# Side-chain replacements in a minibinder designed against a bacterial DNA recombinase

The target was a bacterial DNA recombinase. The site was a broad, mostly helical surface that combined nonpolar side chains with many arginines and lysines. All structures and binding outcomes described here were computational predictions, and none was measured experimentally.

Target sequence: MSLPGDLVVADEVNVLTAYLPELAPHDRDRVDDYVARASAESTLRAYQSDWRLFCAWCAENGYRSLPATPAIVAAFLTLLAERGFVPQAPQQSGGGRAAVAKPLGRSTIGRRLAAIVFAHRAAGVDPPTHQRDAARLDKAMRAIRRDKRDDPSGKKRPADGDVLRDMLRTISGDDLRAYRDRALLAIGMAGAFRRSELVAITVGRVSDEARGLLVRVPTSKTDQEGRGHSVAIPDGRRLEPVRHYRAWLEKAAIDSGPVFRKLTPQGRLTDHPMSAQGVALVVKAAARSAGYPEALFSGHSLRAGFLTEAGRQNANLFKMREHSRHASIDMVAEYVRDHERFREHAGEGFL

Starting sequence of the 94-residue helical binder: MTFDELFMEHLFKLLSGQITLEEFVEEMLEAAEEFVDEYEDEHADVVDEDEDASEEIEEAIDDFMDDAFDKIKDVIVMYAKFVKKNGDDSDDDD

Predicted starting complex, target first:
């Protein structure tokens, strides 16, 4: 008889401790404390749901779920990657939509593995990732990560530097909409603005400086003290966000109020800011015009594009791997401290 | 598993050299999209039937995505500072 599908919740969530052996005890304790405070009922519920799915699959195939072998876990994760899995429905299910199995993404598969590891550690047994024959599971995970990385079908795509340049090239008109849309795309990506921030930019909050623009962003719901922040947008040679900004304001004769405004169907300027949905439509239309499937883009694509480019640029700077042990510990501790400050300011525990 | 817990797991992989910063960003962006997909699946019936509830769901998704992006950005900035700081020390070990 396999163990029940419910997770045994005798101890705190310990997923990160499977990855902590390289941290000093003090820093490990800080990370554990952060995880414990962030680990709410929702986390345990998610792991319980993921664990039940694994147990159901094991039961359907005659496998032992706890302890699970690396081979069994590898088979399950491979199935998730290729086809997905939905447990057999109870007989005589009379209503509702039937769930359809679909291939899962790289990070969701990682989450499924994490739930299995958690269940084993909570039960006091070595997880499949730490057994002598774990090499098969490691190999399967590497293959899954490679396959999902090389097959972008159906995944949202960032508007990185190359994509954005292609989009800007297709917006070649001399009308108000063309000027607005070029500025919107270039500024939105270069500043990594949330859609709500981008549409809220006013001329009075932009300082046109010698080296670029300084954009004051108003408070968000997470900034309870009302401080806001400033975003620097440098003069750029490739995407030229500052040039497009200035050209738009000049073309539209905008000297105050919202920078990015709605246009009438006839292309006339209004005094109303664009909506966040309007930003998404501009991104999708530009993607389509540039030959990209528009369904792969969203209003988040500009921020995602910036992060992708920044990740690429900084990946080439990492060259002190063997010396980074102490550096890695300091970086984790600094990240945890920063998020503790936010929790203390923002959270009363209801978050 | 919450997004924050997955994020910390990937942060440790990044800092231990198991993944690159580029891989970290790609994987966390993908994870955010998958959390959104699961959230949308859970609320599919409500979205079809109630415009006010649909708007609240869209706002929750936007807030989640923006918060995820902020976390990713913070790691990129912190990582770049960290690499520069260690590269500027007297340890010139090229």
């Amino acid at each position: 008889m396999s163990l029940p599908g419910d997770l045994v919740v005798a101890d705190e969530v310990n997923v990160l401790t499977a990855y902590l052996p390289e941290l000093a005890p003090h820093d490990r304790d800080r990370v554990d404390d952060y995880v414990a405070r962030a680990s709410a009922e929702s986390t345990l519920r998610a792991y319980q749901s993921d664990w039940r799915l694994f147990c159901a699959w094991c039961a359907e195939n005659g496998y032992r779920s706890l302890p699970a072998t690396p081979a069994i876990v590898a088979a399950f994760l491979t199935l998730l990657a290729e086809r997905g899995f939905v447990p057999q429905a109870p007989q005589q299910s009379g209503g509702g939509r039937a769930a359809v199995a679909k291939p899962l993404g790289r990070s969701t598969i990682g989450r499924r593995l994490a739930a299995i590891v958690f269940a084993h550690r909570a039960a006091g047994v070595d997880p499949p990732t730490h057994q002598r024959d774990a090499a098969r599971l490691d190999k399967a995970m590497r293959a899954i990560r490679r396959d999902k990385r090389d097959d972008p079908s159906g995944k949202k795509r960032p508007a990185d530097g190359d994509v954005l340049r292609d989009m800007l090239r297709t917006i070649s008109g001399d009308d108000l909409r063309a000027y607005r849309d070029r500025a919107l795309l270039a500024i939105g990506m270069a500043g990594a603005f949330r859609r709500s921030e981008l549409v809220a930019i006013t001329v009075g909050r932009v300082s046109d400086e010698a080296r670029g623009l300084l954009v004051r962003v108003p408070t968000s719901k997470t900034d309870q003290e009302g401080r806001g922040h400033s975003v620097a947008i440098p003069d750029g040679r490739r995407l030229e966000p500052v040039r497009h900004y200035r050209a738009w304001l000049e073309k539209a004769a905008i000297d105050s109020g919202p920078v990015f405004r709605k246009l009438t169907p006839q292309g006339r300027l209004t005094d109303h800011p664009m909506s966040a949905q309007g930003v998404a439509l501009v991104v999708k239309a530009a993607a389509r015009s540039a030959g990209y499937p528009e369904a792969l883009f969203s209003g988040h694509s500009l921020r995602a594009g910036f992060l992708t480019e920044a990740g690429r640029q900084n990946a080439n700077l990492f060259k002190m791997r063997e010396h980074s042990r102490h550096a890695s510990i300091d970086m984790v501790a600094e990240y945890v401290r920063d998020h503790e400050r936010f929790r203390e300011h923002a959270g009363e525990g209801f978050l | 598993m919450t997004f924050d817990e997955l994020f910390m797991e990937h942060l440790f992989k990044l800092l231990s050299g198991q993944i690159t910063l580029e891989e970290f960003v790609e994987e966390m962006l993908e994870a955010a999209e998958e959390f959104v997909d699961e959230y949308e699946d859970e609320h599919a019936d409500v979205v079809d039937e109630d415009e006010d509830a649909s708007e609240e769901i869209e706002e929750a998704i936007d807030d989640f995505m923006d918060d995820a992006f902020d976390k990713i950005k913070d790691v990129i900035v912190m990582y770049a500072k960290f690499v520069k700081k260690n590269g500027d020390d007297s340890d010139d070990d090229d």

Each variant was made from, and compared with, the best binder found up to that point, termed the parent sequence.

## 1. Variant E22Q

Glu22, in the binder's second helix, lay against target Arg312 and formed a salt bridge with it. Replacing it with glutamine left the predicted stability of the complex essentially unchanged, and the parent sequence was kept.

Gln22 still rested on target Arg312, without the charge pairing. The binder shifted, and its Met8 and Glu26 lost contact with target Tyr335 and Arg149, respectively. The salt bridge at position 22 appeared dispensable when a neutral side chain of similar shape took over.

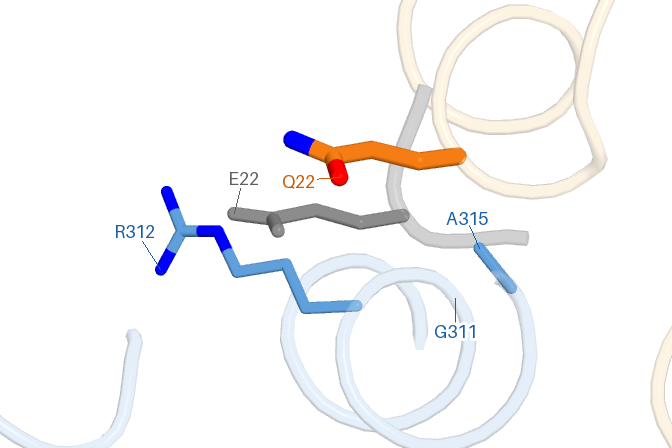
E22Q beside target Gly311, Arg312 and Ala315, with the old side chain in gray, the new one in orange and target residues in blue. These views use one predicted model apiece and draw its polar contacts as dashes; the discussion ignores those that don't recur across predictions.

## 2. Variant H10Y, E30P, E34R, F35H

Binder His10, in the first helix, had no consistent target partner. In the second helix, Glu30 paired with target Arg106, Glu34 touched target Gly105 and hydrogen-bonded to target Thr108, and Phe35 leaned on target Arg111. Together, the replacements were predicted to destabilize the complex and were discarded.

The variant could not be placed reliably on the target, so its contacts were unknown. Proline may have disrupted the helix, and Arg34 would have brought positive charge to a basic surface, but neither effect was isolated.

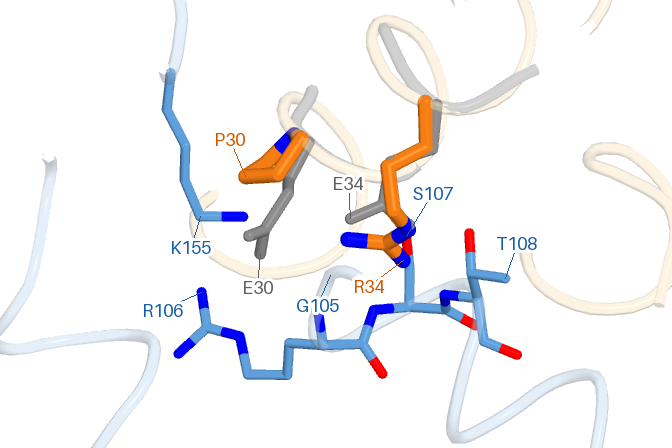
E34R and E30P, with the variant superimposed on the parent's pose, near target Gly105, Arg106, Ser107, Thr108 and Lys155.

## 3. Variant V75T

Val75, in the binder's third helix, packed against target Tyr335. Threonine at this position was predicted to be roughly neutral for the complex and was not adopted.

Thr75 only grazed the tyrosine, and the binder moved, separating its Glu26 from target Arg149 and its Phe82 from target Ala327. Threonine resembles valine in shape but carries a hydroxyl, so its tolerance suggested that close nonpolar contact here contributed little.

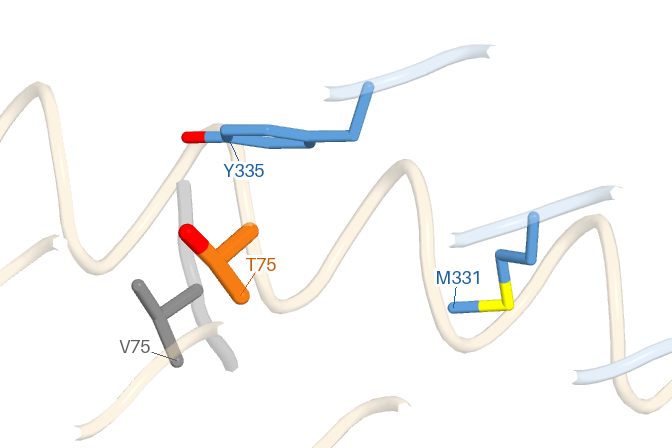
V75T with target Met331 and Tyr335.

## 4. Variant K73Q

Lys73, in the binder's third helix, lay against target Leu307. Its replacement by glutamine was predicted to stabilize the complex greatly, and this variant became the parent sequence.

Gln73 kept the leucine contact and added a hydrogen bond to target Arg303. The pose shifted at the expense of some contacts, including the salt bridge from binder Asp66 to that arginine. The gain plausibly came from exchanging a positive charge near an arginine for a neutral amide able to accept its hydrogen bond.

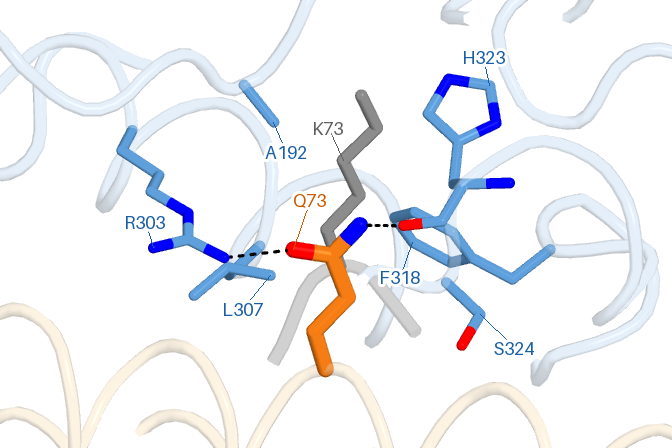
K73Q among target residues including Ala192, Arg303 and Leu307.

## 5. Variant F12M

In the new parent sequence, Phe12 of the first helix contacted target Leu16 and Tyr19. Methionine made no appreciable difference to predicted stability, and phenylalanine was retained.

Met12 made only glancing contact with target Leu16 and Val332, while binder Lys71 gained contact with target His339. An aromatic ring did not seem essential at position 12 in this background.

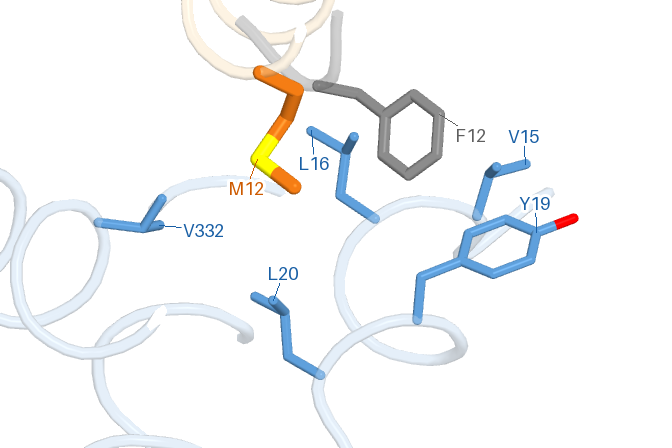
F12M with target Val15, Leu16, Tyr19, Leu20 and Val332.

## 6. Variant F12I, I72Y, D74M, V77M

Binder Phe12 sat against target Leu16 and Tyr19, and binder Ile72 against target Leu307. Asp74 and Val77, which shared the third helix with Ile72, had no persistent target contacts. The combination was predicted to destabilize the complex, so the parent sequence stood.

In a shifted pose, binder Ile12 and Met77 lacked steady partners, Tyr72 remained on target Leu307, and Met74 brushed target Phe342. Other contacts formed, but binder Glu5 lost its hydrogen bond to target Thr43. Loosening of this part of the first helix may have contributed, although no single replacement could be blamed.

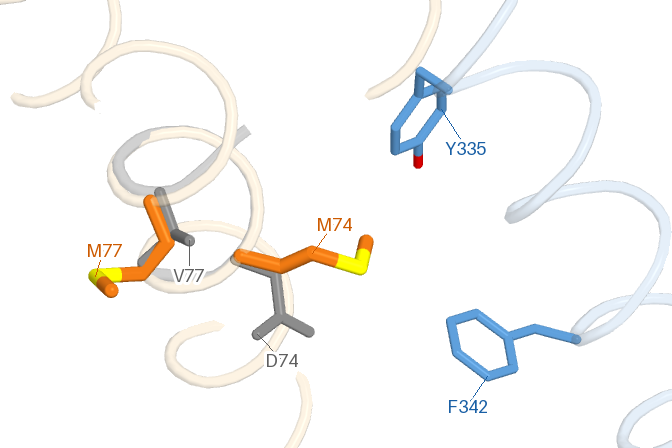
D74M and V77M, with the parent binder superimposed on the new pose, near target Tyr335 and Phe342.

## 7. Variant K13A

Lys13, in the binder's first helix, made no lasting contact with the target. Shortening it to alanine was predicted to stabilize the complex, and K13A was carried forward with K73Q.

Ala13 had no steady partner either, so local contacts did not explain the result. Elsewhere, binder Met1, Phe64 and Val83 gained contacts with target Tyr47, Phe350 and Leu317, respectively. Alanine's high helix propensity, or the removal of positive charge from a binder facing a basic site, may have helped.

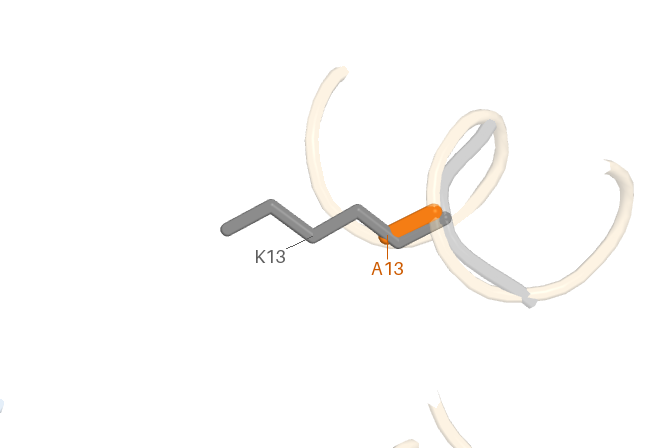
K13A, with the parent binder superimposed on the new pose and no target residue near enough to be drawn.

## 8. Variant V25I, L29F, Y39L, V83I

In the binder's second helix, Val25, Leu29 and Tyr39 touched target Leu307, Ala304 and Leu351, respectively. Val83, in the third helix, met target Leu317 and Phe318. These replacements were predicted to destabilize the complex, and the variant was set aside.

Binder Phe29 additionally reached target Leu307, and Ile83 added target Asn314 and Arg321. However, binder Ile25 only skimmed target Leu307 and Gly311, Leu39 had no regular partner, and the pose shifted with losses along the first helix. Extra bulk at positions 25 and 29 may have unseated the binder, but their effects were not separated from the others.

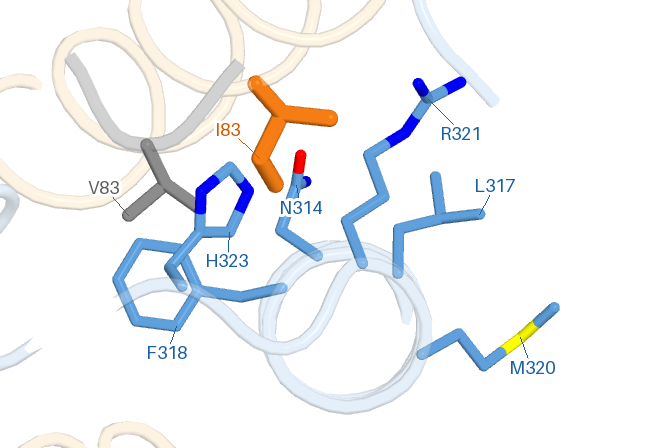
V83I with target residues including Asn314, Leu317, Phe318 and Arg321.

## 9. Variant V25L

Binder Val25, which rested on target Leu307, was next replaced alone. Leucine was predicted to destabilize the complex, and valine stayed.

Leu25 lay against target Gly311 instead. Nearby, binder Leu29 left target Ala304, and binder Glu22 lost its salt bridge to target Arg312. Consistent with the preceding variant, this suggested that the helices approached too closely here to accommodate a larger side chain comfortably.

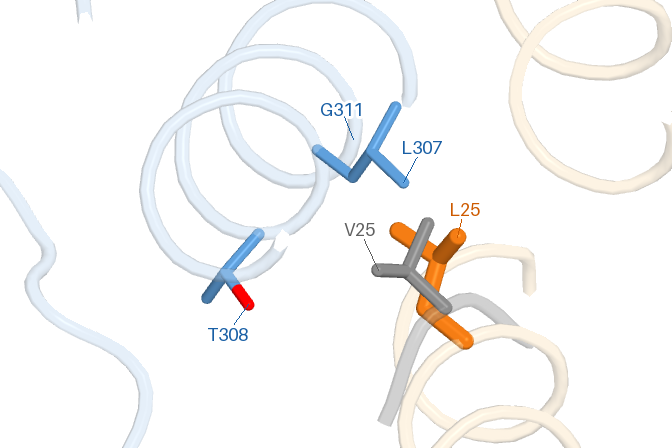
V25L with target Leu307, Thr308 and Gly311.

## 10. Variant E9Q, L15A, F82W, V83I

In the binder's first helix, Glu9 lightly touched target Tyr19, while Leu15 contacted target Ser328, Met331 and Val332 and made a backbone hydrogen bond with the serine. In the third helix, Phe82 lay among target Met320, His323, Ala327 and Met331, and Val83 against target Leu317 and Phe318. The set was predicted to stabilize the complex, and all four replacements entered the parent sequence.

Binder Gln9 remained peripheral, and Ala15 fitted against target Ser328, Ile329 and Val332 without the hydrogen bond. Binder Trp82 contacted target Phe318, Arg321, Ala327 and Met331. Binder Ile83 added contact with target Asn314 and a backbone hydrogen bond with target Arg321, and binder Glu27 gained a salt bridge to target Arg145. Larger side chains at 82 and 83 with a smaller one at 15 may have matched this surface better, although the gain could be assigned only to the group.

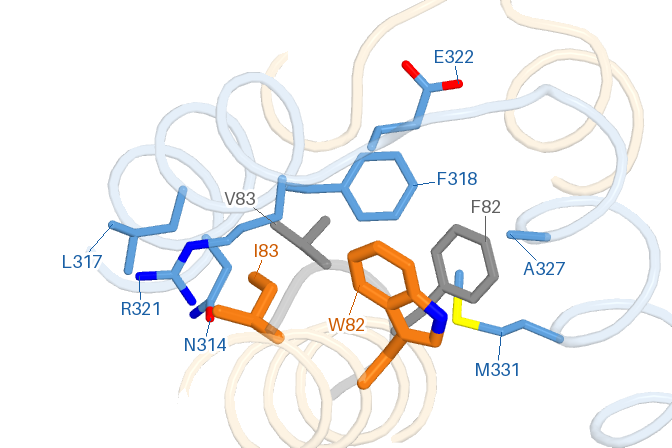
F82W and V83I with target residues including Asn314, Leu317, Phe318, Arg321, Ala327 and Met331.

## 11. Variant Q9E, A15L, V47I, W82F

This variant restored three earlier residues and replaced Val47, a second-helix residue without steady target contact. Binder Gln9 had grazed target Leu16 and Tyr19, Ala15 had met target Ser328, Ile329 and Val332, and Trp82 had touched target Phe318, Arg321, Ala327 and Met331. The changes were predicted to destabilize the complex and were not kept.

Binder Glu9 and Ile47 had no consistent partners, Leu15 regained its backbone hydrogen bond with target Ser328, and Phe82 returned to its former contacts. Binder Phe12 lost target Leu20 and Val31. Because Ile83 remained, it probably did not account for the previous gain alone, although V47I confounded the comparison.

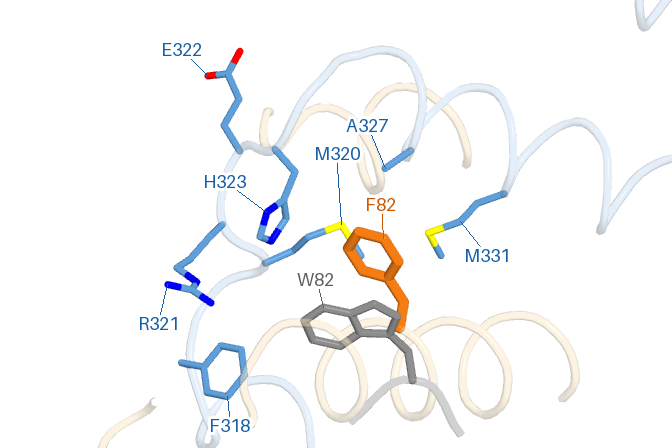
W82F with target residues including Phe318, Met320, Arg321, His323, Ala327 and Met331.

## 12. Variant E22R

Binder Glu22 still formed its salt bridge with target Arg312. Reversing the charge was predicted to destabilize the complex, and glutamate was retained.

Arg22 lay against the target arginine, bringing like charges together. Binder Glu26 took up a salt bridge with target Arg312, but binder Leu21 and Trp82 lost target Ala315 and Phe318, respectively. Since glutamine had been tolerated in an earlier background, repulsion was a likelier cause than loss of the original salt bridge.

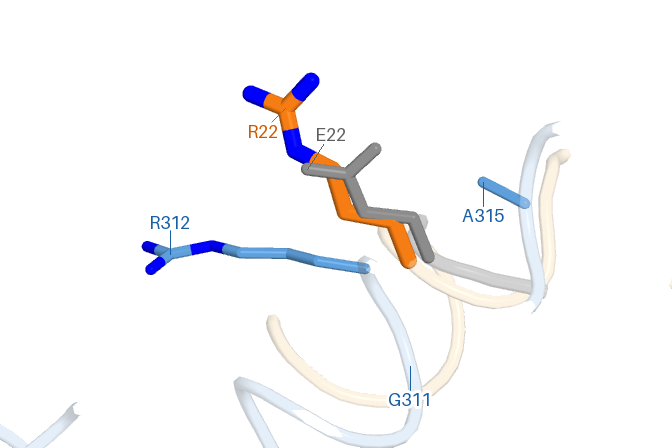
E22R with target Gly311, Arg312 and Ala315.

## 13. Variant E22M, A31D, E33L, E58L

In the binder's second helix, Glu22 paired with target Arg312, Ala31 brushed target Ser107, and Glu33 lay along target Lys156. Glu58, in the third helix, had no stable target contact. This combination was predicted to destabilize the complex severely and was rejected.

Binder Met22 contacted target Thr308 and Arg312, Asp31 paired with target Arg106, Leu33 stayed on target Lys156, and Leu58 found no steady partner. The pose shifted, and binder Met1 and Thr2 lost contacts. Exchanging three glutamates for nonpolar residues may have reduced charge complementarity with the basic site, but individual contributions were unresolved.

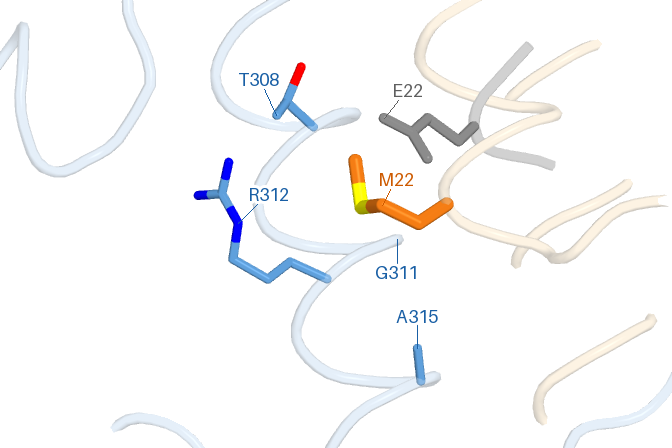
E22M with target Thr308, Gly311, Arg312 and Ala315.

## Final design and predicted preferences of the target

Variant 10 was the best design overall. It carried E9Q, K13A, L15A, K73Q, F82W and V83I, which together were predicted to stabilize the complex greatly relative to the start, and its interface was modelled with confidence.

Final sequence: MTFDELFMQHLFALASGQITLEEFVEEMLEAAEEFVDEYEDEHADVVDEDEDASEEIEEAIDDFMDDAFDKIQDVIVMYAKWIKKNGDDSDDDD

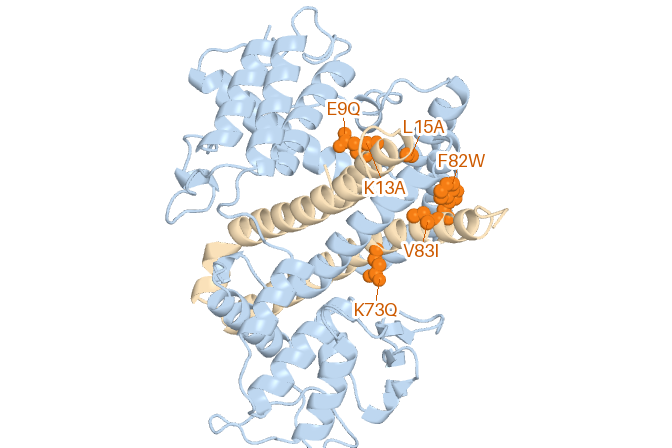
The final complex, with the target in pale blue, the binder in pale orange and side chains differing from the start as orange spheres.

The predictions favored a nonpolar core in which binder Val25, Leu29, Phe69, Ile72 and Ile76 covered the target helix bearing Ala304, Leu307 and Ala310. Beside it, neutral Gln73, hydrogen-bonded to target Arg303, gave the largest predicted gain of any single replacement. Binder Phe7, Leu11, Phe12, Met78 and Tyr79 extended the nonpolar surface around target Met331, Val332 and Tyr335. Alanine was preferred to lysine at position 13, while small Ala15 and bulky Trp82 and Ile83 were favored as a group with Gln9.

Around this core, the favored design placed acidic side chains against basic ones: binder Glu26, Glu30 and Glu38 faced the target's Arg106, Arg111 and Arg112 cluster, and binder Asp62 and Asp70 faced target Arg194, Arg195 and Arg303. Binder Glu34 hydrogen-bonded to the target backbone from Arg106 to Thr108. The predictions disfavored positive charge at binder positions 22 and 73 and a larger side chain at 25. Less certainly, because these changes came only in combinations, they also disfavored proline within the second helix and the loss of several glutamates at once.